Substitutions in a minibinder against an Enterobacter cloacae HNH motif protein

The starting design is a 90-residue helical minibinder that rests mainly through its fourth helix on the target, an HNH endonuclease signature motif containing protein from Enterobacter cloacae. Every structure and binding outcome here comes from computation, and nothing has been measured.

Target sequence: MFAPSLAKRPNSESFGEVYNYLGKVRGETKLLNNIEVKEINYIKRDPSETMLLRKEFNNTVRKKFLNQLSNSSDAANVFEPSDLFKMSKGTVPDGWEVHHKLPLDDGGTNAFDNLSLIEKEPFHKVLTNMQRTSTRGMLPGDSKVTPWVMPTGSIYPLK

Starting design: LMTEEQLQELKDDLVKTLEAYNKLVGSPIVQEAINVVKSATLDNSEKARKQMEVLVNKASGKDRYETARHKLILGGALIEAEDEAAAANQ

The two are predicted to dock like this:
């Protein structure tokens, strides 16, 4: 019988739980709310494919994502009207970047649910370093099943 | 800047949370993970990260989740400390 949701079972091998986490960034304690750890089937992407997806992201997808996000209540709670206007025109607010939850090099896509507008300092750095623990030394085509850390929403952090 | 003192404080926090979990379950795999966190340093960073990966692969269920979470936090901190040390020496 088909289960229509992605709900996790209590004894599941899934790591997809949303939880609060207290961590450290450059020696300072920071709260990392709304972070999930998911087990993924990781495949290191070929650089030529990554380049094509990167061009698509840079030329088109990033603007559309920011424009759509600028209309959301979450964005209204985080950003001042001048930043919301910039986002509506496809411009990233100062101090932020659009991050792939699973990076393109790591097999991720340009789908909006794989994107998050994330504050560069300190949160993007912390998340990237955690992800790097699993990927160091891998070559294109290499694969493994590995836990992967990512924010759960489209804006990180929320206010 | 990640100092040895700050790394030790992070490691102490990780040990505390993992020991609290393991009081409930008594897992030998989780105990090995606790020991890896305690012994991790910048000098043995790659070894520590690989040891944690092995323990994650041996674990299942909640033990695997907790071990994986601690692996990721420890590994990220060790990488940050390595990057900071490299930047200071350039």
């Amino acid at each position: 019988m088909f289960a229509p949701s992605l709900a996790k079972r209590p004894n599941s091998e899934s790591f997809g739980e949303v939880y609060n986490y207290l961590g450290k960034v450059r020696g300072e304690t920071k709260l990392l709310n709304n972070i999930e750890v998911k087990e993924i089937n990781y495949i290191k992407r070929d650089p030529s494919e990554t380049m094509l997806l990167r061009k698509e992201f840079n030329n088109t997808v990033r603007k559309k994502f920011l424009n759509q996000l600028s209309n959301s209540s979450d964005a209204a709670n985080v950003f001042e009207p001048s930043d919301l206007f910039k986002m509506s025109k496809g411009t990233v607010p100062d101090g932020w970047e659009v991050h792939h939850k699973l990076p393109l090099d790591d097999g991720g896509t340009n789908a909006f649910d794989n994107l998050s507008l994330i504050e560069k300092e300190p949160f993007h750095k912390v998340l990237t370093n955690m992800q790097r623990t699993s990927t160091r030394g891998m070559l294109p085509g290499d694969s493994k099943v590995t836990p992967w850390v990512m924010p759960t929403g489209s804006i990180y952090p929320l206010k | 800047l990640m100092t040895e003192e700050q790394l030790q404080e992070l490691k102490d926090d990780l040990v505390k949370t993992l020991e609290a979990y393991n009081k409930l379950v008594g897992s030998p795999i989780v105990q090995e993970a606790i020991n890896v966190v305690k012994s991790a340093t910048l000098d043995n960073s790659e070894k520590a990260r690989k040891q944690m990966e092995v323990l994650v692969n041996k674990a299942s269920g909640k033990d695997r989740y907790e071990t994986a979470r601690h692996k990721l936090i420890l590994g990220g901190a060790l990488i940050e400390a390595e990057d900071e040390a490299a930047a200071a020496n350039q």

Along helix 4, the binder's Y65, A68, R69, L72 and I73 cover a mostly nonpolar patch formed by the target's F15, Y19, Y21, V37, M130 and P147, while the binder's I79 lies against a target helix. Salt bridges flank the patch, joining the binder's R64, E82 and D83 to the target's E39, R136 and R132, respectively. Binder helices 1 and 3 add contacts at the edges. Each step modifies the running best, initially this design, and is compared with it.

Step 1 substitutes Y to F at position 65 and D to Q at position 83, and predicted binding suffers badly. The binder's Y65 lies against the target's F15 and Y19, and phenylalanine keeps the ring but drops the hydroxyl. Glutamine at 83 removes the charge that pairs with the target's R132. The variant cannot be placed reliably, so its contacts are unknown and neither substitution can be singled out. Both are dropped.

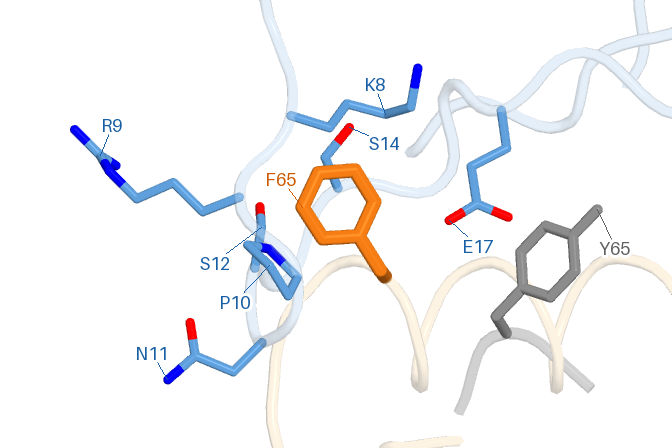
Y to F at position 65, overlaid on the earlier pose near the target's N11, S12, S14 and E17, with the old side chain gray, the new one orange and target residues blue. These views use one predicted model apiece and draw its polar contacts as dashes; only those that persist from model to model count as bonds in the text.

Step 2 makes I to L at position 73 and I to Q at position 79. In this variant, the modelled bond with the target is weaker than in the running best. The binder's I73 meets the target's Y21, and I79 sits among the target's N129, R132, T133 and R136. Leucine moves a branch point, while glutamine puts a polar amide where hydrocarbon was. Either could spoil the fit, but the pose is too uncertain to tell, and neither is kept.

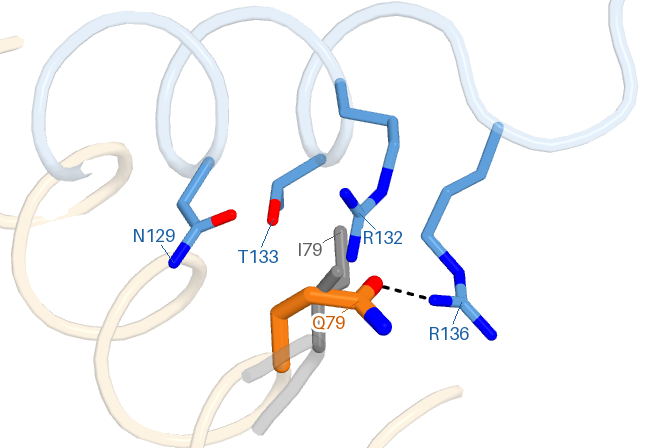
I to Q at position 79, with the target's N129, R132, T133 and R136.

With R to F at position 69 and E to Q at position 84 installed in step 3, the design is expected to prove an inferior binder. The binder's R69 leans on the target's Y19, and a rigid ring may not follow the path of that flexible chain. The binder's E84 only grazes the target's R26, though glutamine does remove a negative charge near it. No dependable pose emerges to test either idea, and the starting design stays.

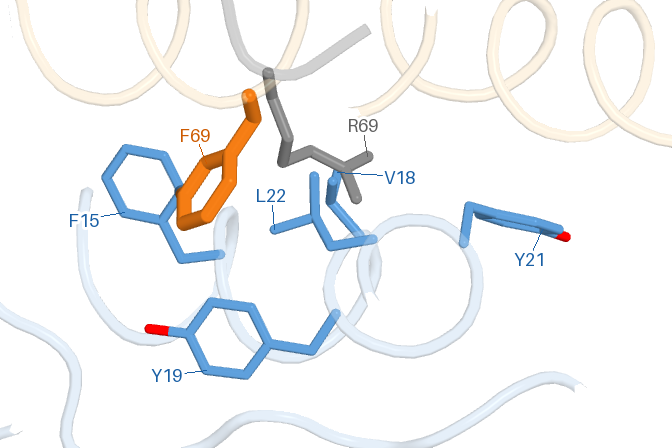
R to F at position 69, with the target's F15, Y19 and Y21.

Carrying R to K at position 64 and I to M at position 79, the step 4 binder is predicted to bind far worse than the running best. Both look conservative. Still, lysine lacks the broad guanidinium group with which the binder's R64 pairs with the target's E39, and methionine is longer and floppier than the isoleucine beside the target's T133. Shape may matter at one or both sites, although the variant's placement is unresolved. It is set aside.

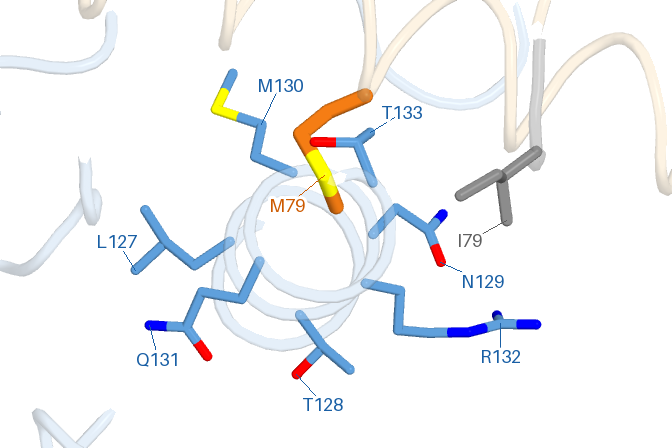
I to M at position 79, overlaid on the earlier pose beside the target's N129, R132 and T133.

In step 5, L to T at position 1 leaves the computed hold on the target about as it was. Neither residue makes a lasting target contact from this loop at the start of the binder, which fits the neutral result. The pose does shift, bringing the binder's Y65 against the target's V37, but with no clear benefit, so the substitution is not carried forward.

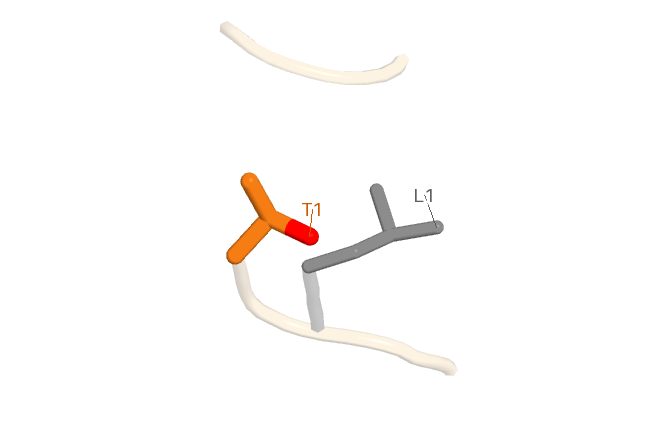
L to T at position 1, with the old binder overlaid on the new pose and no target residue near enough to draw.

With R to M at position 69 and L to N at position 72 in step 6, the predicted hold loosens. Methionine keeps a long chain where arginine meets the target's Y19. The binder's L72 rests on the target's V37 and M130, which offer an asparagine amide little to hydrogen bond with. That mismatch is a plausible cause, but the substitutions come together and give no trustworthy pose. Both are discarded.

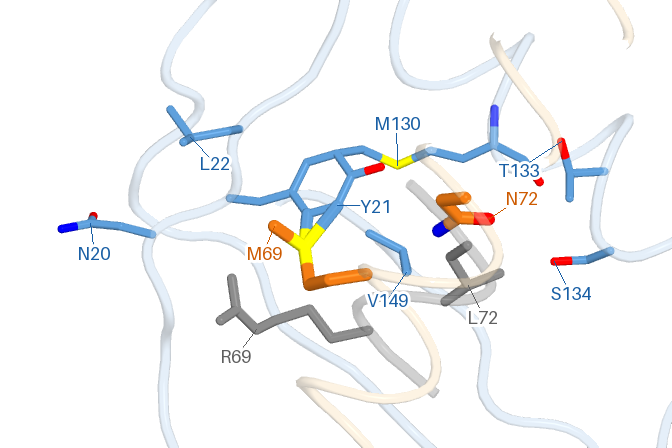
L to N at position 72 and R to M at position 69, with the target's Y21, M130, T133 and V149.

Step 7 brings Y to L at position 65 and I to V at position 73, and predicted binding improves. The binder's L65 keeps the contact with the target's F15 but gives up Y19, while V73 leaves the target's Y21 and just brushes M130. Elsewhere, the binder's E80 gains a salt bridge with the target's K125. The smaller side chains may let helix 4 settle more comfortably, though neither can be credited alone. This variant becomes the running best.

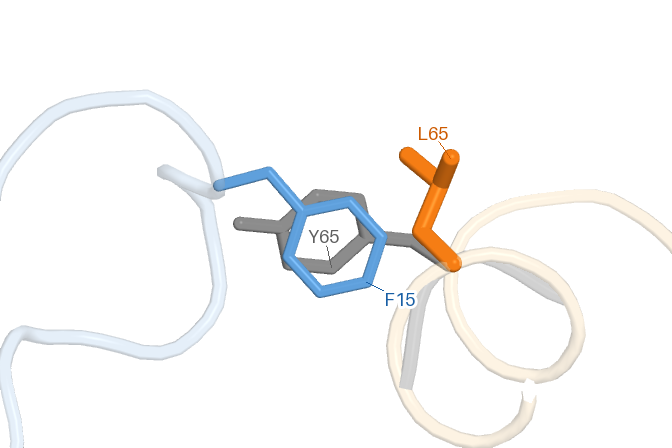
Y to L at position 65 beside the target's F15, with the old binder overlaid on the new pose.

Step 8 makes A to D at position 20 and E to A at position 80, and the modelled bond with the target is much weaker than in the running best. Alanine can make neither the salt bridge to the target's K125 nor the hydrogen bond to its N129 that the binder's E80 provides. The binder's A20 has no regular target contact, but aspartate there could unsettle helix 1. The variant has no reliable pose to separate these effects and is dropped.

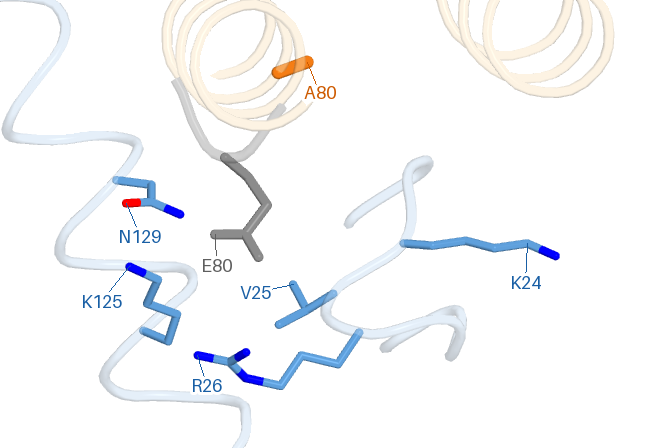
E to A at position 80, overlaid on the earlier pose near the target's R26, K125 and N129.

With L to M at position 10 and L to F at position 72 installed in step 9, the design is expected to prove a far superior binder. The binder's F72 keeps leucine's contacts with the target's V37 and M130 and also reaches P147, W148 and V149. In helix 1, position 10 trades contact with the target's L22 for a light touch on its Y21 and G23. The binder's R64 now meets the target's P147 and E80 lies against its K125, while the hydrogen bond from E80 to the target's N129 and a salt bridge from the binder's D83 to K125 disappear. A ring filling a nonpolar pocket is the likeliest explanation, though it is not tested alone. Both substitutions join the running best.

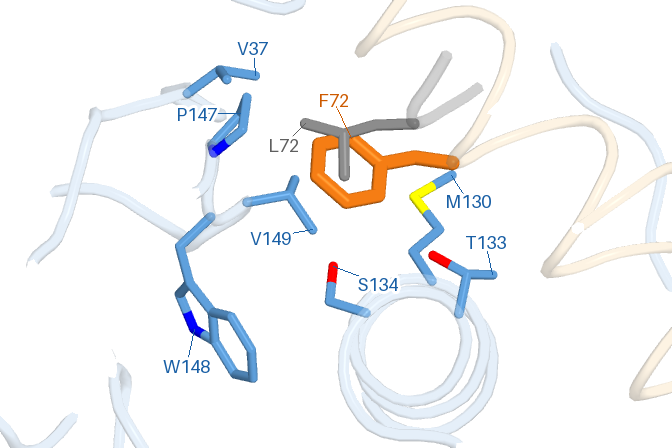
L to F at position 72, with the target's V37, M130, P147, W148 and V149.

Carrying A to D at position 68 and E to A at position 84, the step 10 binder is predicted to bind far worse than the running best. The binder's A68 sits against the target's P147, where a larger, charged side chain would presumably be awkward, while E84 has no persistent target contact. Without a credible pose, the loss cannot be assigned to either, and neither is retained.

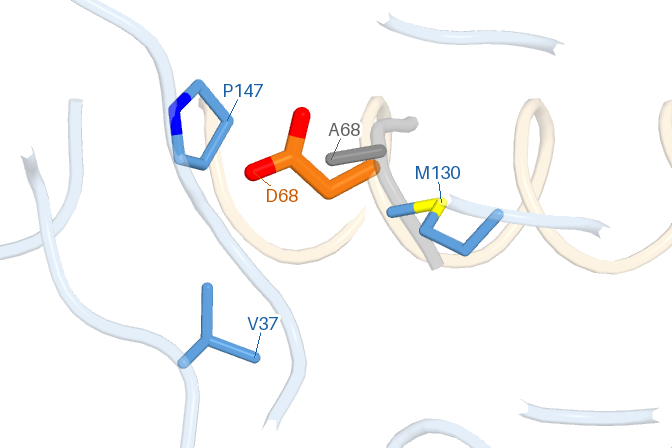
A to D at position 68, with the target's V37, M130 and P147.

In step 11, R to V at position 64 and F to V at position 72 leave the computed hold much looser. Valine at 64 cannot form the salt bridge with the target's E39, and at 72 it is probably too short to span the pocket from the target's M130 to W148. Valine is also a poorer helix former. The variant's position on the target is uncertain, and the running best stands.

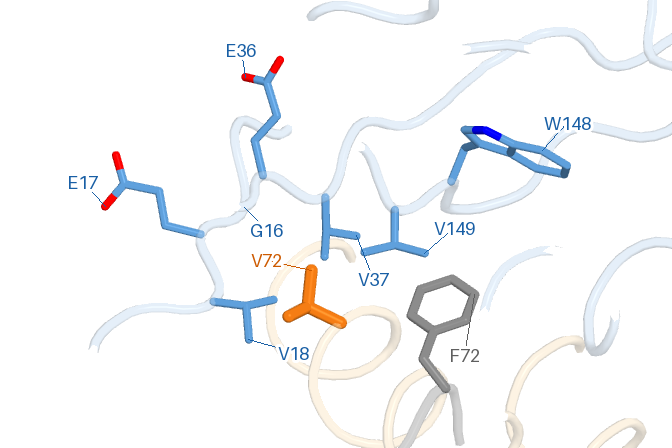
F to V at position 72, overlaid on the earlier pose near the target's V37, W148 and V149.

With Q to Y at position 6 and R to M at position 64 in step 12, the predicted hold loosens sharply. The binder's Q6 makes no consistent target contact in the running best. Methionine at 64 could mimic the arginine stem against the target's P147, but not its charge pairing with E39. Each replacement of R64 has accompanied a large loss, which suggests arginine matters, although always with a second substitution and an unresolved pose. This pair is dropped too.

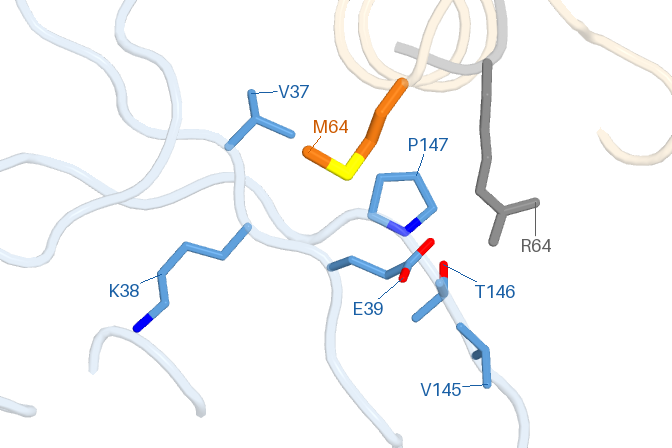
R to M at position 64, with the target's E39, V145 and P147.

Step 13 makes E to A at position 84 alone, and predicted binding suffers badly. The contacts do not explain this, since the binder's E84 has no stable target partner and the variant has no dependable pose. Longer-range attraction to basic target residues such as R26 is one guess. The result also means that the loss in step 10 need not come from aspartate at 68. The glutamate stays.

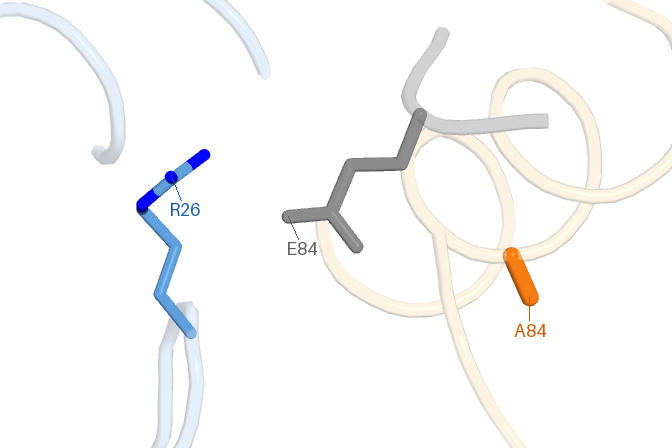
E to A at position 84, overlaid on the earlier pose near the target's R26.

Step 14 makes E to L at position 80, and the modelled bond with the target is much weaker than in the running best. The binder's E80 lies against the target's K125, without a salt bridge in this pose. Leucine offers similar bulk but no charge, so the acid probably matters in these basic surroundings, consistent with step 8. The variant cannot be positioned with confidence and is not kept.

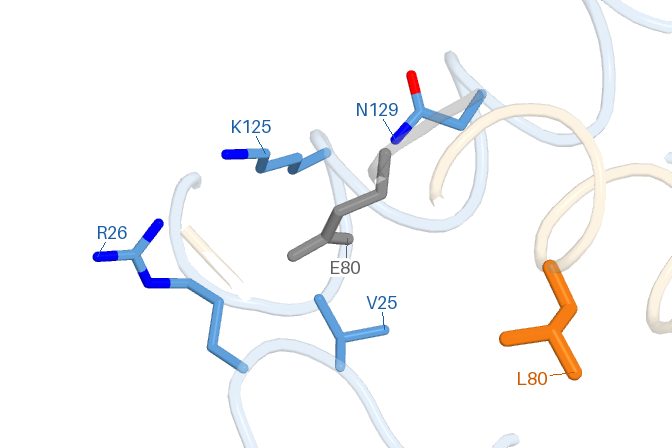
E to L at position 80, with the target's R26, K125 and N129.

With F to Y at position 72 and E to D at position 82 installed in step 15, the design is expected to prove a far inferior binder. Tyrosine would bring a hydroxyl into the nonpolar pocket around the target's V37 and V149, and aspartate shortens the side chain that bridges to the target's R136. Either could be costly, but no firm pose shows which, and both are discarded.

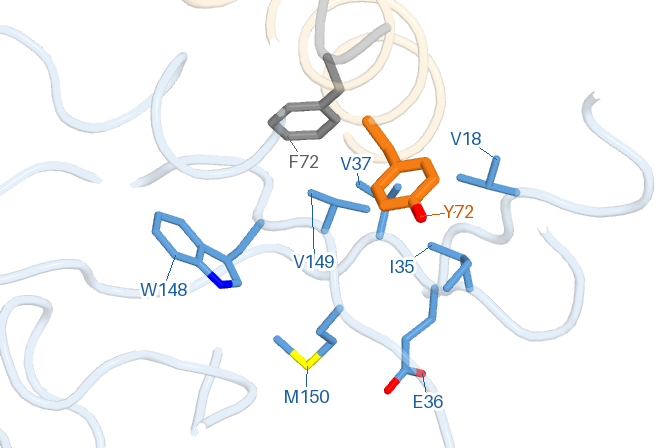
F to Y at position 72, overlaid on the earlier pose near the target's V37, W148 and V149.

Carrying R to L at position 69, the step 16 binder is predicted to bind better than the running best. The binder's R69 only skims the target's E17, V18, Y19 and V37, whereas leucine nestles against Y19 and V37. Elsewhere, the binder's D13 meets the target's G23 and hydrogen bonds to the backbone of its K24, and the binder's E80 comes against the target's R26. This substitution is isolated, and a compact hydrophobic side chain seems to suit the spot. Phenylalanine and methionine were tried only alongside other changes, so they are not ruled out. The leucine is kept.

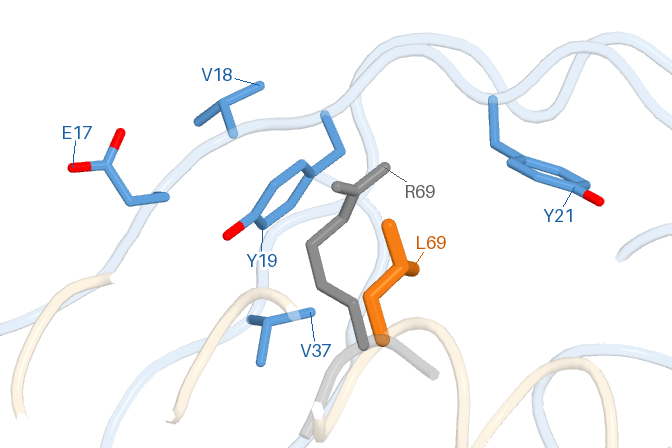
R to L at position 69, with the target's E17, V18, Y19, Y21 and V37.

The step 16 design is the overall best, with a confidently modelled interface and far better predicted binding than the start. It carries L to M at position 10, Y to L at position 65, R to L at position 69, L to F at position 72 and I to V at position 73.

Final design: LMTEEQLQEMKDDLVKTLEAYNKLVGSPIVQEAINVVKSATLDNSEKARKQMEVLVNKASGKDRLETALHKFVLGGALIEAEDEAAAANQ

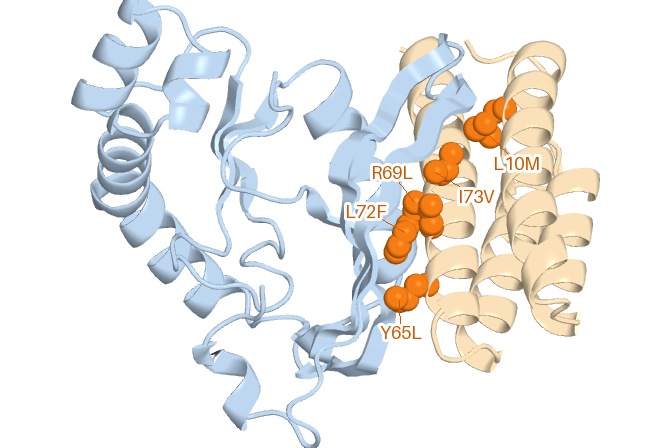
The whole final complex, with the target pale blue, the binder pale orange and the side chains that differ from the start as orange spheres.

For this target, the predictions favor a well-fitted nonpolar face on binder helix 4. That means phenylalanine at 72 in the pocket of the target's V37, M130, P147, W148 and V149, leucine at 69 against its Y19 and V37, and leucine at 65 beside its F15. Small side chains at 68 and 73 and isoleucine at 79 complete the face. Of these choices, only leucine at 69 is supported by a single substitution.

Around that face, the predictions favor complementary charges: arginine at 64 for the target's E39, and acids at 80, 82 and 83 for its R26, R136 and R132. The clearest things to avoid are nonpolar replacements for the binder's E80 and E84, even though E84 shows no lasting contact. On the weaker evidence of paired substitutions, the predictions also argue against replacing the binder's R64 or I79 and against a small or polar side chain at 72.